Interviewer: How does a binder cover exposed hydrophobic side chains when charged groups lie right beside them? That is the problem at this site on an HTH cro/C1-type domain-containing protein from Pseudomonadota.

The target sequence is: MNALTNIQYINNEQGVPAFAVMPIATLNWLKEKANFSDPIETGIPESVAKLALLNDYSALRAWREHLGLTQAEVASRLGISQAAYSQHENSQTLRKSTRIKIATALGINSAQLDF

The starting minibinder, 63 residues long, is: PSLDEIAPFPPGWFSPSKLAPAAAEIRRDFAASGGRDPEARRRYARARRLEVRVARLVRRRLQ

Co-folded model of the target and the binder:
Amino acid sequence: MNALTNIQYINNEQGVPAFAVMPIATLNWLKEKANFSDPIETGIPESVAKLALLNDYSALRAWREHLGLTQAEVASRLGISQAAYSQHENSQTLRKSTRIKIATALGINSAQLDF
Amino acid sequence: PSLDEIAPFPPGWFSPSKLAPAAAEIRRDFAASGGRDPEARRRYARARRLEVRVARLVRRRLQ
Repeated sequence: MNALTNIQYINNEQGVPAFAVMPIATLNWLKEKANFSDPIETGIPESVAKLALLNDYSALRAWREHLGLTQAEVASRLGISQAAYSQHENSQTLRKSTRIKIATALGINSAQLDF
Repeated sequence: PSLDEIAPFPPGWFSPSKLAPAAAEIRRDFAASGGRDPEARRRYARARRLEVRVARLVRRRLQ
């Protein structure tokens, strides 16, 4: 149970512990034991969900527009043509490998595109 | 109490209380078309995927 011994505390002005500093390995262990999922890692921003639900955008288009990126910019990050990227946005399905590559180009988790 | 009250989402994140109204309109449109309108079907399928995903996140927060 030694992972918890690597935690340092930072007190507030009242002398009460308010923050903790820990190695990333300790944090990951705590998340696993708590069965905790980081909302930023797997959650969907309201603007992304609204674009998809109200405007009938694909997950790719909703995320791209939320992030303020053009199709050309995303295509450039992927090393593909803008036309090829546009086909991904218009597709009903994506292969898992393709979804992972696009998620990396957008700076998000691939699970956040799976809707 | 609502799931938002039990396991609140960070500001700016889509949550169960925000999802339900958006999805209700899509379900009504799907039902009104009798499932025959391809656009209504597509919108409904996506709303269902988002609902499942939000439900997964809520379950993780409550466990």

Designer: Every structure and binding effect here is computed, not measured. Each design is compared with the parent sequence, meaning the best one up to that point.

Interviewer: The binder's loop residue F14 touches target E46, A49 and L53, and forms a backbone hydrogen bond with I44. How does binding shift, if at all, with F14→L?

Designer: Predicted binding shifts sharply upward, and L14 is kept. Leucine retains the hydrogen bond and rests against target I44 and A49. Its smaller, branched side chain probably fits this hydrophobic spot better than a flat ring.

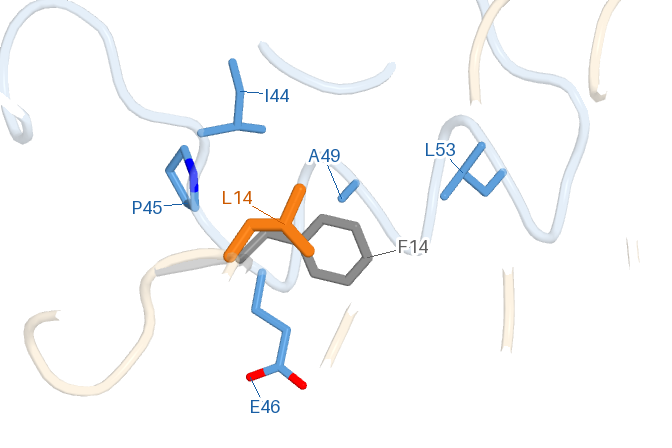
F14→L, with the old side chain in gray, the new one in orange, and target residues including I44, A49 and L53 in blue. Dashes in these pictures mark polar contacts in a single prediction; some don't hold up in repeat predictions, and the text doesn't count them.

Interviewer: In the binder's second helix, R46 forms a salt bridge with target D56 and touches A52, L53 and F115. True or false: R46→W strengthens binding.

Designer: False; predicted binding gets far weaker, so R46 stays. No reliable bound arrangement emerges, leaving no new contacts to interpret. The rigid indole may be too bulky for a space that accepts flexible arginine.

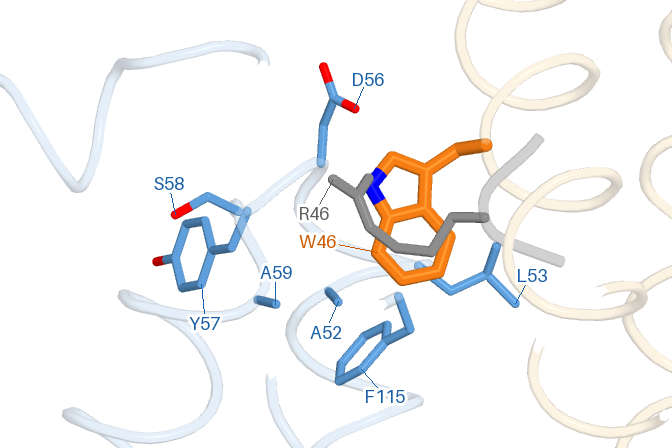
R46→W beside target A52, L53, D56 and F115.

Interviewer: On the same helix, E39 lies against target D56. Is E39→S beneficial, detrimental or neutral?

Designer: Beneficial, by prediction, and S39 joins the parent sequence. Serine hydrogen-bonds to target D56, so the likely gain comes from replacing repulsion between two carboxylates with a favorable polar contact.

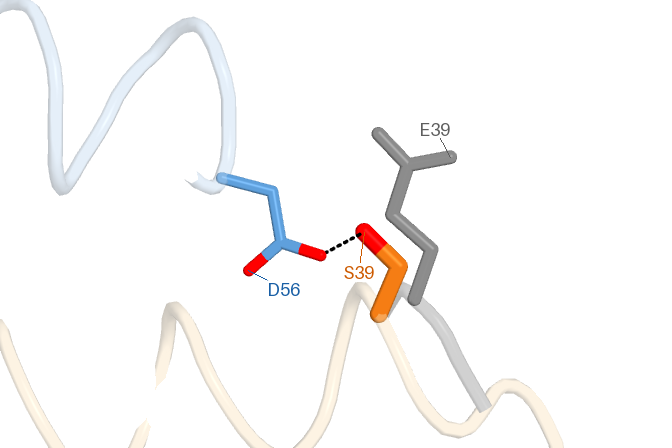
E39→S beside target D56.

Interviewer: Also in the second helix, L50 touches target I44, L53 and F115, while binder R60 touches target S37. Does L50→W with R60→D leave the target bound more firmly?

Designer: No, far less firmly in the prediction, and neither is kept. The binder's placement becomes too uncertain to read contacts. Tryptophan may overcrowd the hydrophobic patch, but I cannot separate its effect from the charge reversal at binder position 60.

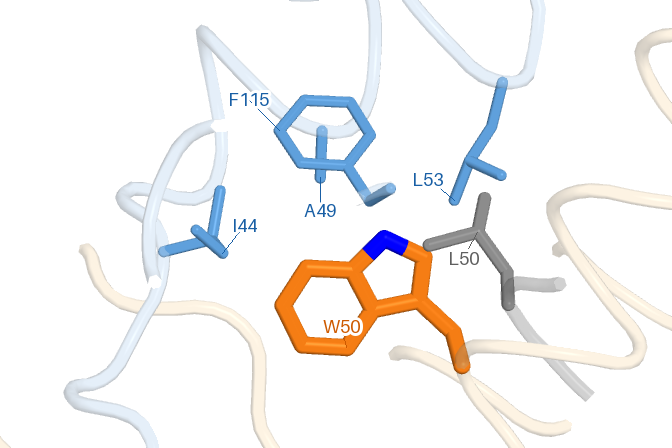
L50→W among target I44, A49, L53 and F115.

Interviewer: The binder's loop residue G12 makes a backbone hydrogen bond with target E46, and binder R60 still touches target S37. Is binding preserved with G12→V and R60→Y?

Designer: No, it is predicted to fall, so both are dropped. V12 keeps the hydrogen bond and Y60 reaches target P39 and I40, but binder W13 and L14 lose their packing against target P39 and I44, respectively. The loop may sit less well, though either change could be responsible.

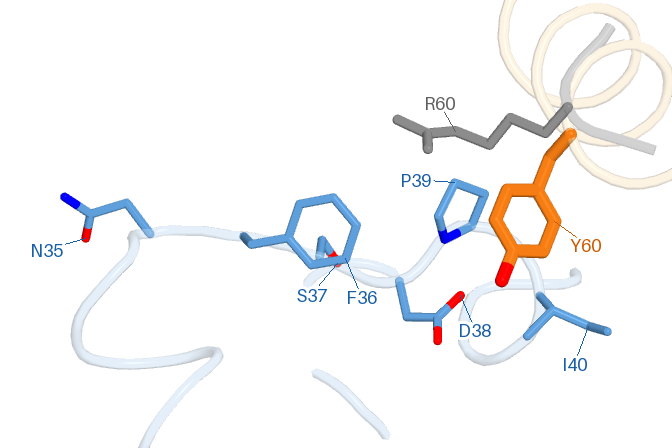
R60→Y near target S37, P39 and I40.

Interviewer: A22, in the binder's first helix, only grazes target L53. True or false: with A22→L, the design no longer binds as well as the parent sequence.

Designer: False; it is predicted to bind better, and L22 carries forward. Leucine reaches target K50, L53 and L54, probably burying nonpolar surface that alanine is too short to cover.

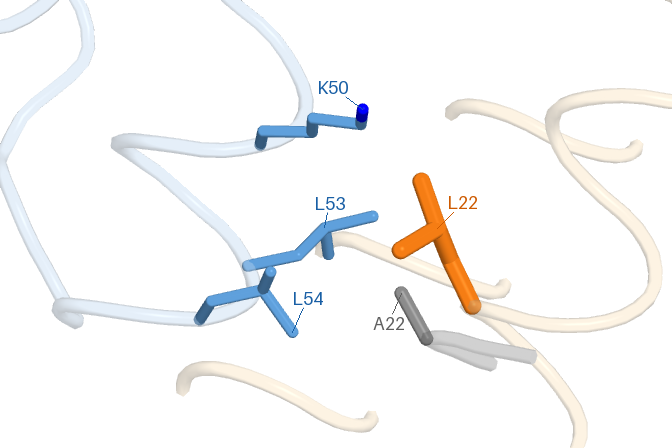
A22→L beside target K50, L53 and L54.

Interviewer: P10, in the binder's loop, rests on target P39. Can you tell me whether binding shifts with P10→L?

Designer: Computed binding hardly shifts, so P10 stays. Leucine finds no lasting contact with the target, which suggests that the proline's contact contributes little.

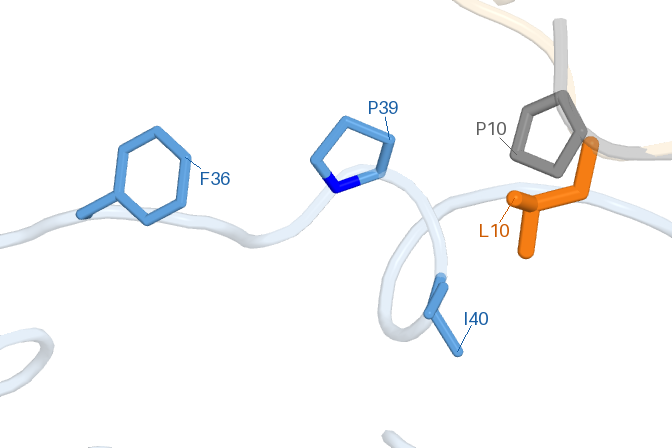
P10→L near target F36, P39 and I40.

Interviewer: The binder's second-helix R53 touches target I44 and hydrogen-bonds to the backbones of T42, A111 and D114. True or false: R53→S improves binding.

Designer: False; predicted binding is essentially unchanged, and serine is not adopted. It merely brushes target T42. Arginine's hydrogen bonds may only just repay the cost of shedding water and immobilizing a long side chain.

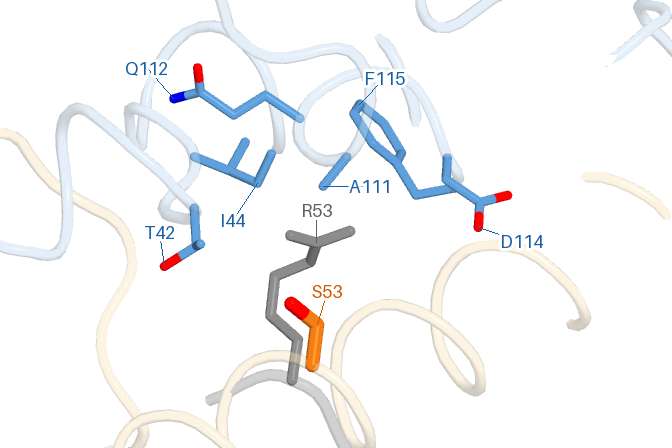
R53→S with target T42, I44, A111 and D114.

Interviewer: Binder R46 pairs with target D56 and lies along A52, L53 and F115. Which label suits R46→Y: beneficial, detrimental or neutral?

Designer: Detrimental in the prediction, so arginine remains. Tyrosine touches target A52 and F115 but loses L53 and the salt bridge. As with tryptophan, an aromatic ring may fit too awkwardly to make up for what is lost.

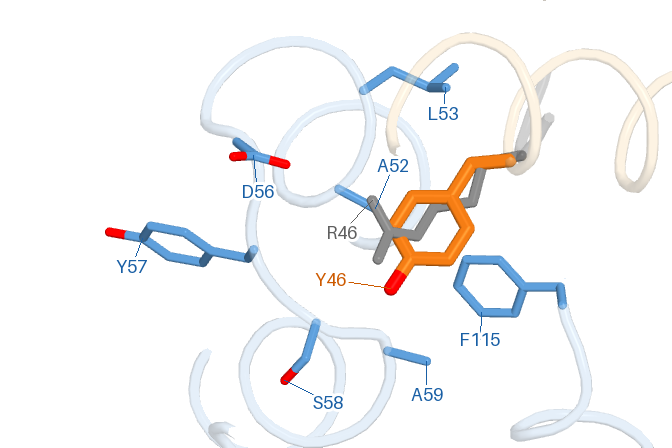
R46→Y with target A52, L53, D56 and F115.

Interviewer: In the second helix, binder R42 also forms a salt bridge with target D56, and binder L50 covers target I44, L53 and F115. I'm curious whether R42→I with L50→V holds the target more firmly.

Designer: No, the modelled hold is much weaker, and the parent sequence stands. I42 only skims target D56 and Q92. V50 keeps target I44 and F115, but both it and binder L22 lose target L53. The missing salt bridge and thinner packing could each matter.

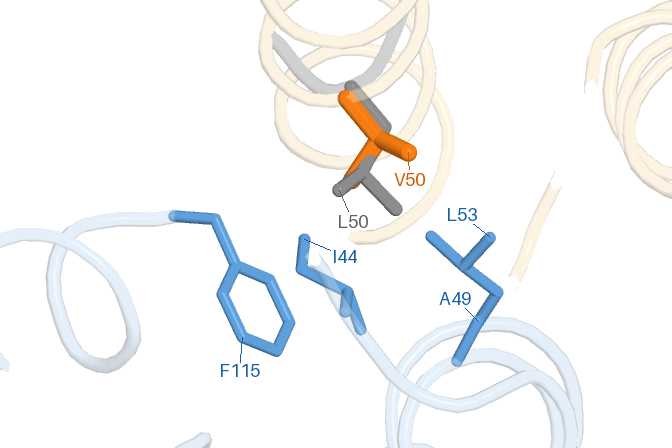
L50→V among target I44, A49, L53 and F115.

Interviewer: Near the binder's end, R60 now makes only glancing contact with target N35 and S37. Is binding preserved with R60→S?

Designer: Yes, essentially preserved by prediction, though the change is not kept. Serine brushes the same residues, suggesting that arginine supplies little grip here.

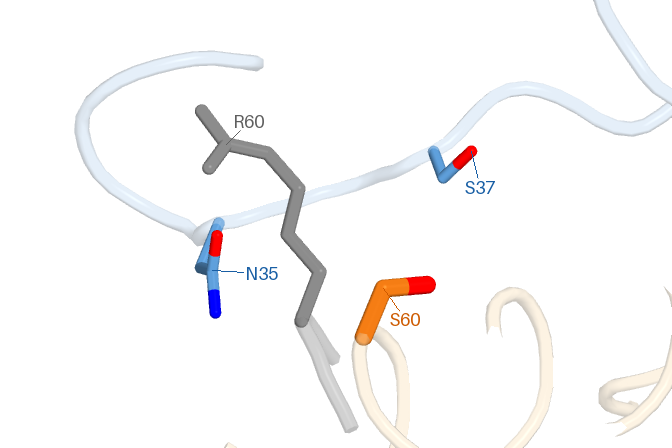
R60→S near target N35 and S37.

Interviewer: Take that same lightly engaged arginine. True or false: with R60→G, the design binds less well than the parent sequence.

Designer: False; it is expected to bind about as well, and R60 stays. Glycine just grazes target F36. Tolerance of having no side chain again suggests a peripheral position.

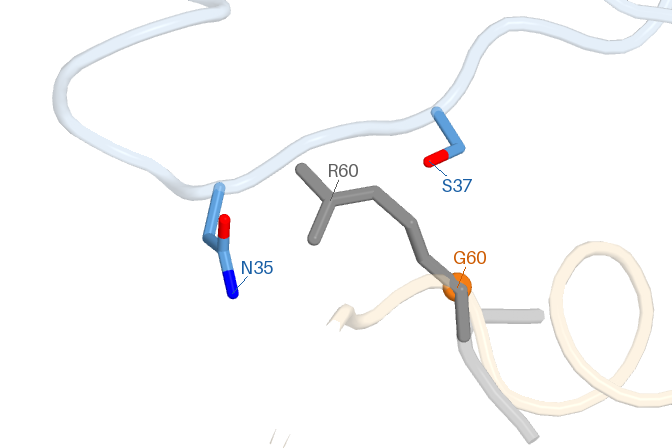
R60→G near target N35 and S37.

Interviewer: Back in the binder's loop, P10 sits against target P39. Which way does binding move, if at all, with P10→F?

Designer: It stays about level in the prediction, so proline remains. Phenylalanine touches target P39 and I40, while binder R49 loses a hydrogen bond to the backbone of target F115. Given the similar outcome with leucine, packing here probably matters little.

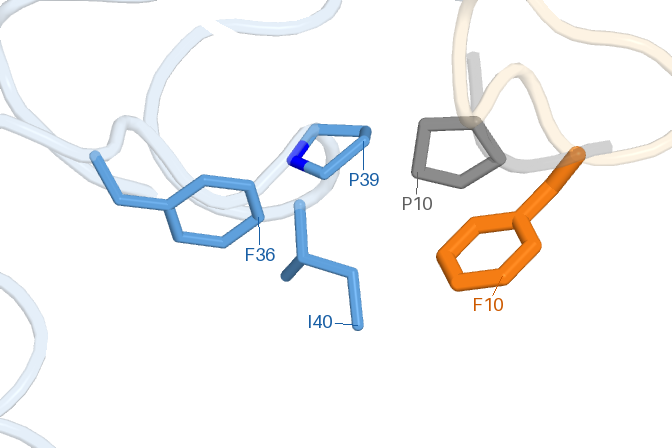
P10→F near target F36, P39 and I40.

Interviewer: On the binder's second helix, A47 scarcely reaches target L53, and binder L57 skims target T42 and G43. True or false: A47→L with L57→E strengthens binding.

Designer: True, predicted binding improves, and both enter the parent sequence. Yet L47 only brushes target L53, and E57 does the same with target T42. The contacts don't explain the gain, and neither change can take the credit alone.

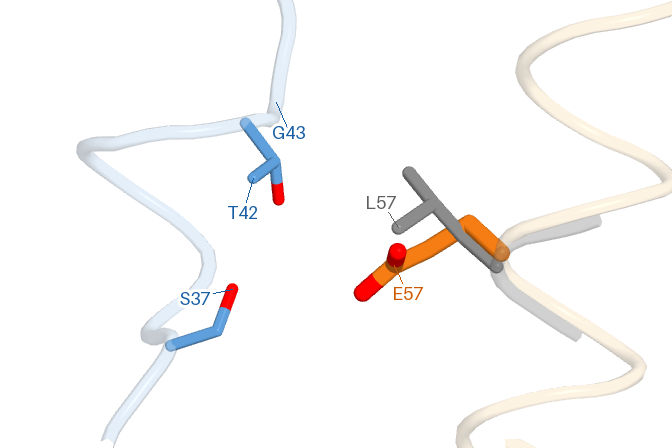
L57→E near target S37, T42 and G43.

Interviewer: Binder R46 now touches target A52, hydrogen-bonds to its backbone and pairs with D56. Choose one label for R46→I: beneficial, detrimental or neutral.

Designer: Neutral, as computed, and R46 is retained. Isoleucine gives up the polar bonds but nestles against target A52, L53 and F115. Packing apparently can replace the salt bridge in this parent sequence, so shape may explain the aromatic results better than lost charge alone.

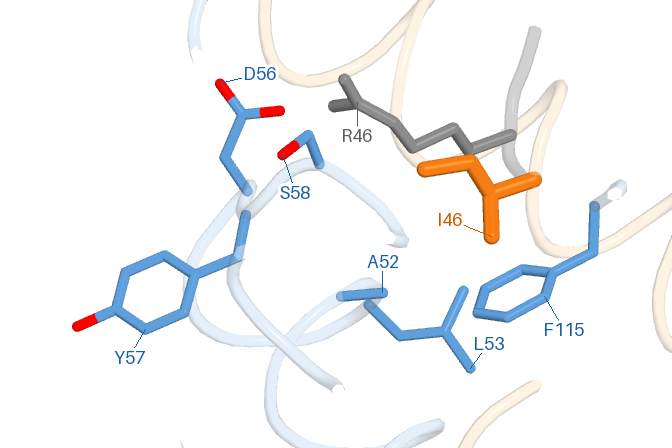
R46→I with target A52, L53, D56 and F115.

Interviewer: The binder's first-helix I26 touches target L53. Binder R53 still meets target I44 and bonds to the backbones of T42, A111 and D114. Does I26→V with R53→I give a firmer hold than the parent sequence?

Designer: Yes, a firmer predicted hold, and both are kept. V26 still touches target L53, while binder I53 lies against target I44 and F115. Elsewhere, binder W13 gains contact with target E41, and binder E25 with target L54. Better hydrophobic coverage is a plausible reason, but the gain belongs to the pair.

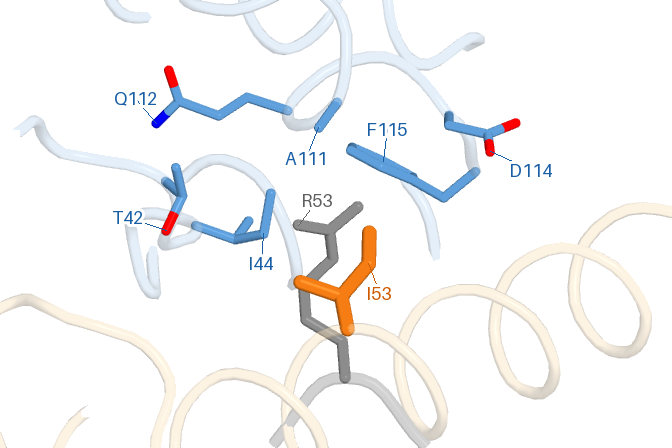
R53→I with target T42, I44, A111 and F115.

Interviewer: Binder G12 has its backbone bond to target E46, and binder I53 contacts target I44 and F115. Is binding preserved with G12→P and I53→M?

Designer: Yes, predicted binding is essentially preserved, and neither is adopted. P12 keeps the hydrogen bond and adds contact with target P45, while M53 covers the same residues as isoleucine. Both seem tolerated, although opposing effects could cancel.

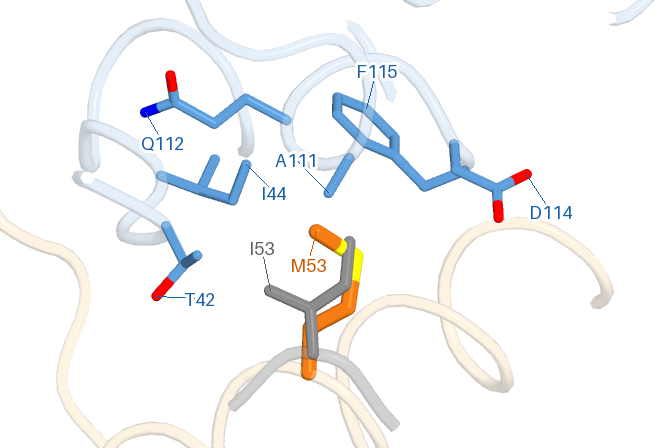
I53→M with target T42, I44, A111 and F115.

Interviewer: Which design ranks highest overall?

Designer: The one combining F14→L, A22→L, I26→V, E39→S, A47→L, R53→I and L57→E. It is predicted to bind far better than the start, with a confidently modelled interface.

Its sequence is: PSLDEIAPFPPGWLSPSKLAPLAAEVRRDFAASGGRDPSARRRYARLRRLEVIVAREVRRRLQ

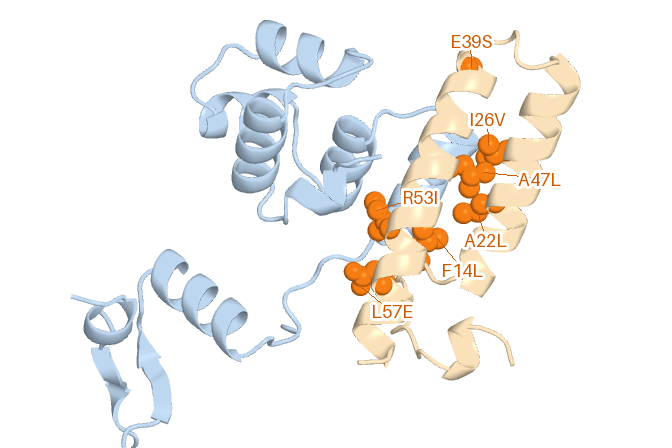
The whole final complex, with the target in pale blue, the binder in pale orange, and side chains that differ from the start as orange spheres.

Interviewer: What does this target want from a binder?

Designer: The predictions favor medium-sized aliphatic side chains over the target's hydrophobic patch of I44, A49, L53, L54 and F115. Leucines at binder positions 14 and 22 have the clearest support. Binder V26, L47, L50 and I53 complete the cover, although their evidence comes from paired changes. The binder's loop adds backbone hydrogen bonds from positions 12 and 14 to target E46 and I44.

Around target D56, the favored binder has a small, neutral hydrogen-bonding residue at 39 and arginines at 42 and 46, though isoleucine serves about as well at 46. Binder positions 10 and 60 appear permissive when changed alone.

The predictions argue against an acid at binder position 39 and aromatic rings at 14 or 46. They also counsel caution at binder L50, since designs with either a larger or a smaller residue there fare far worse, each alongside another change. Overall, they favor fitted aliphatic packing across the patch, with compatible polar partners at its acidic edge.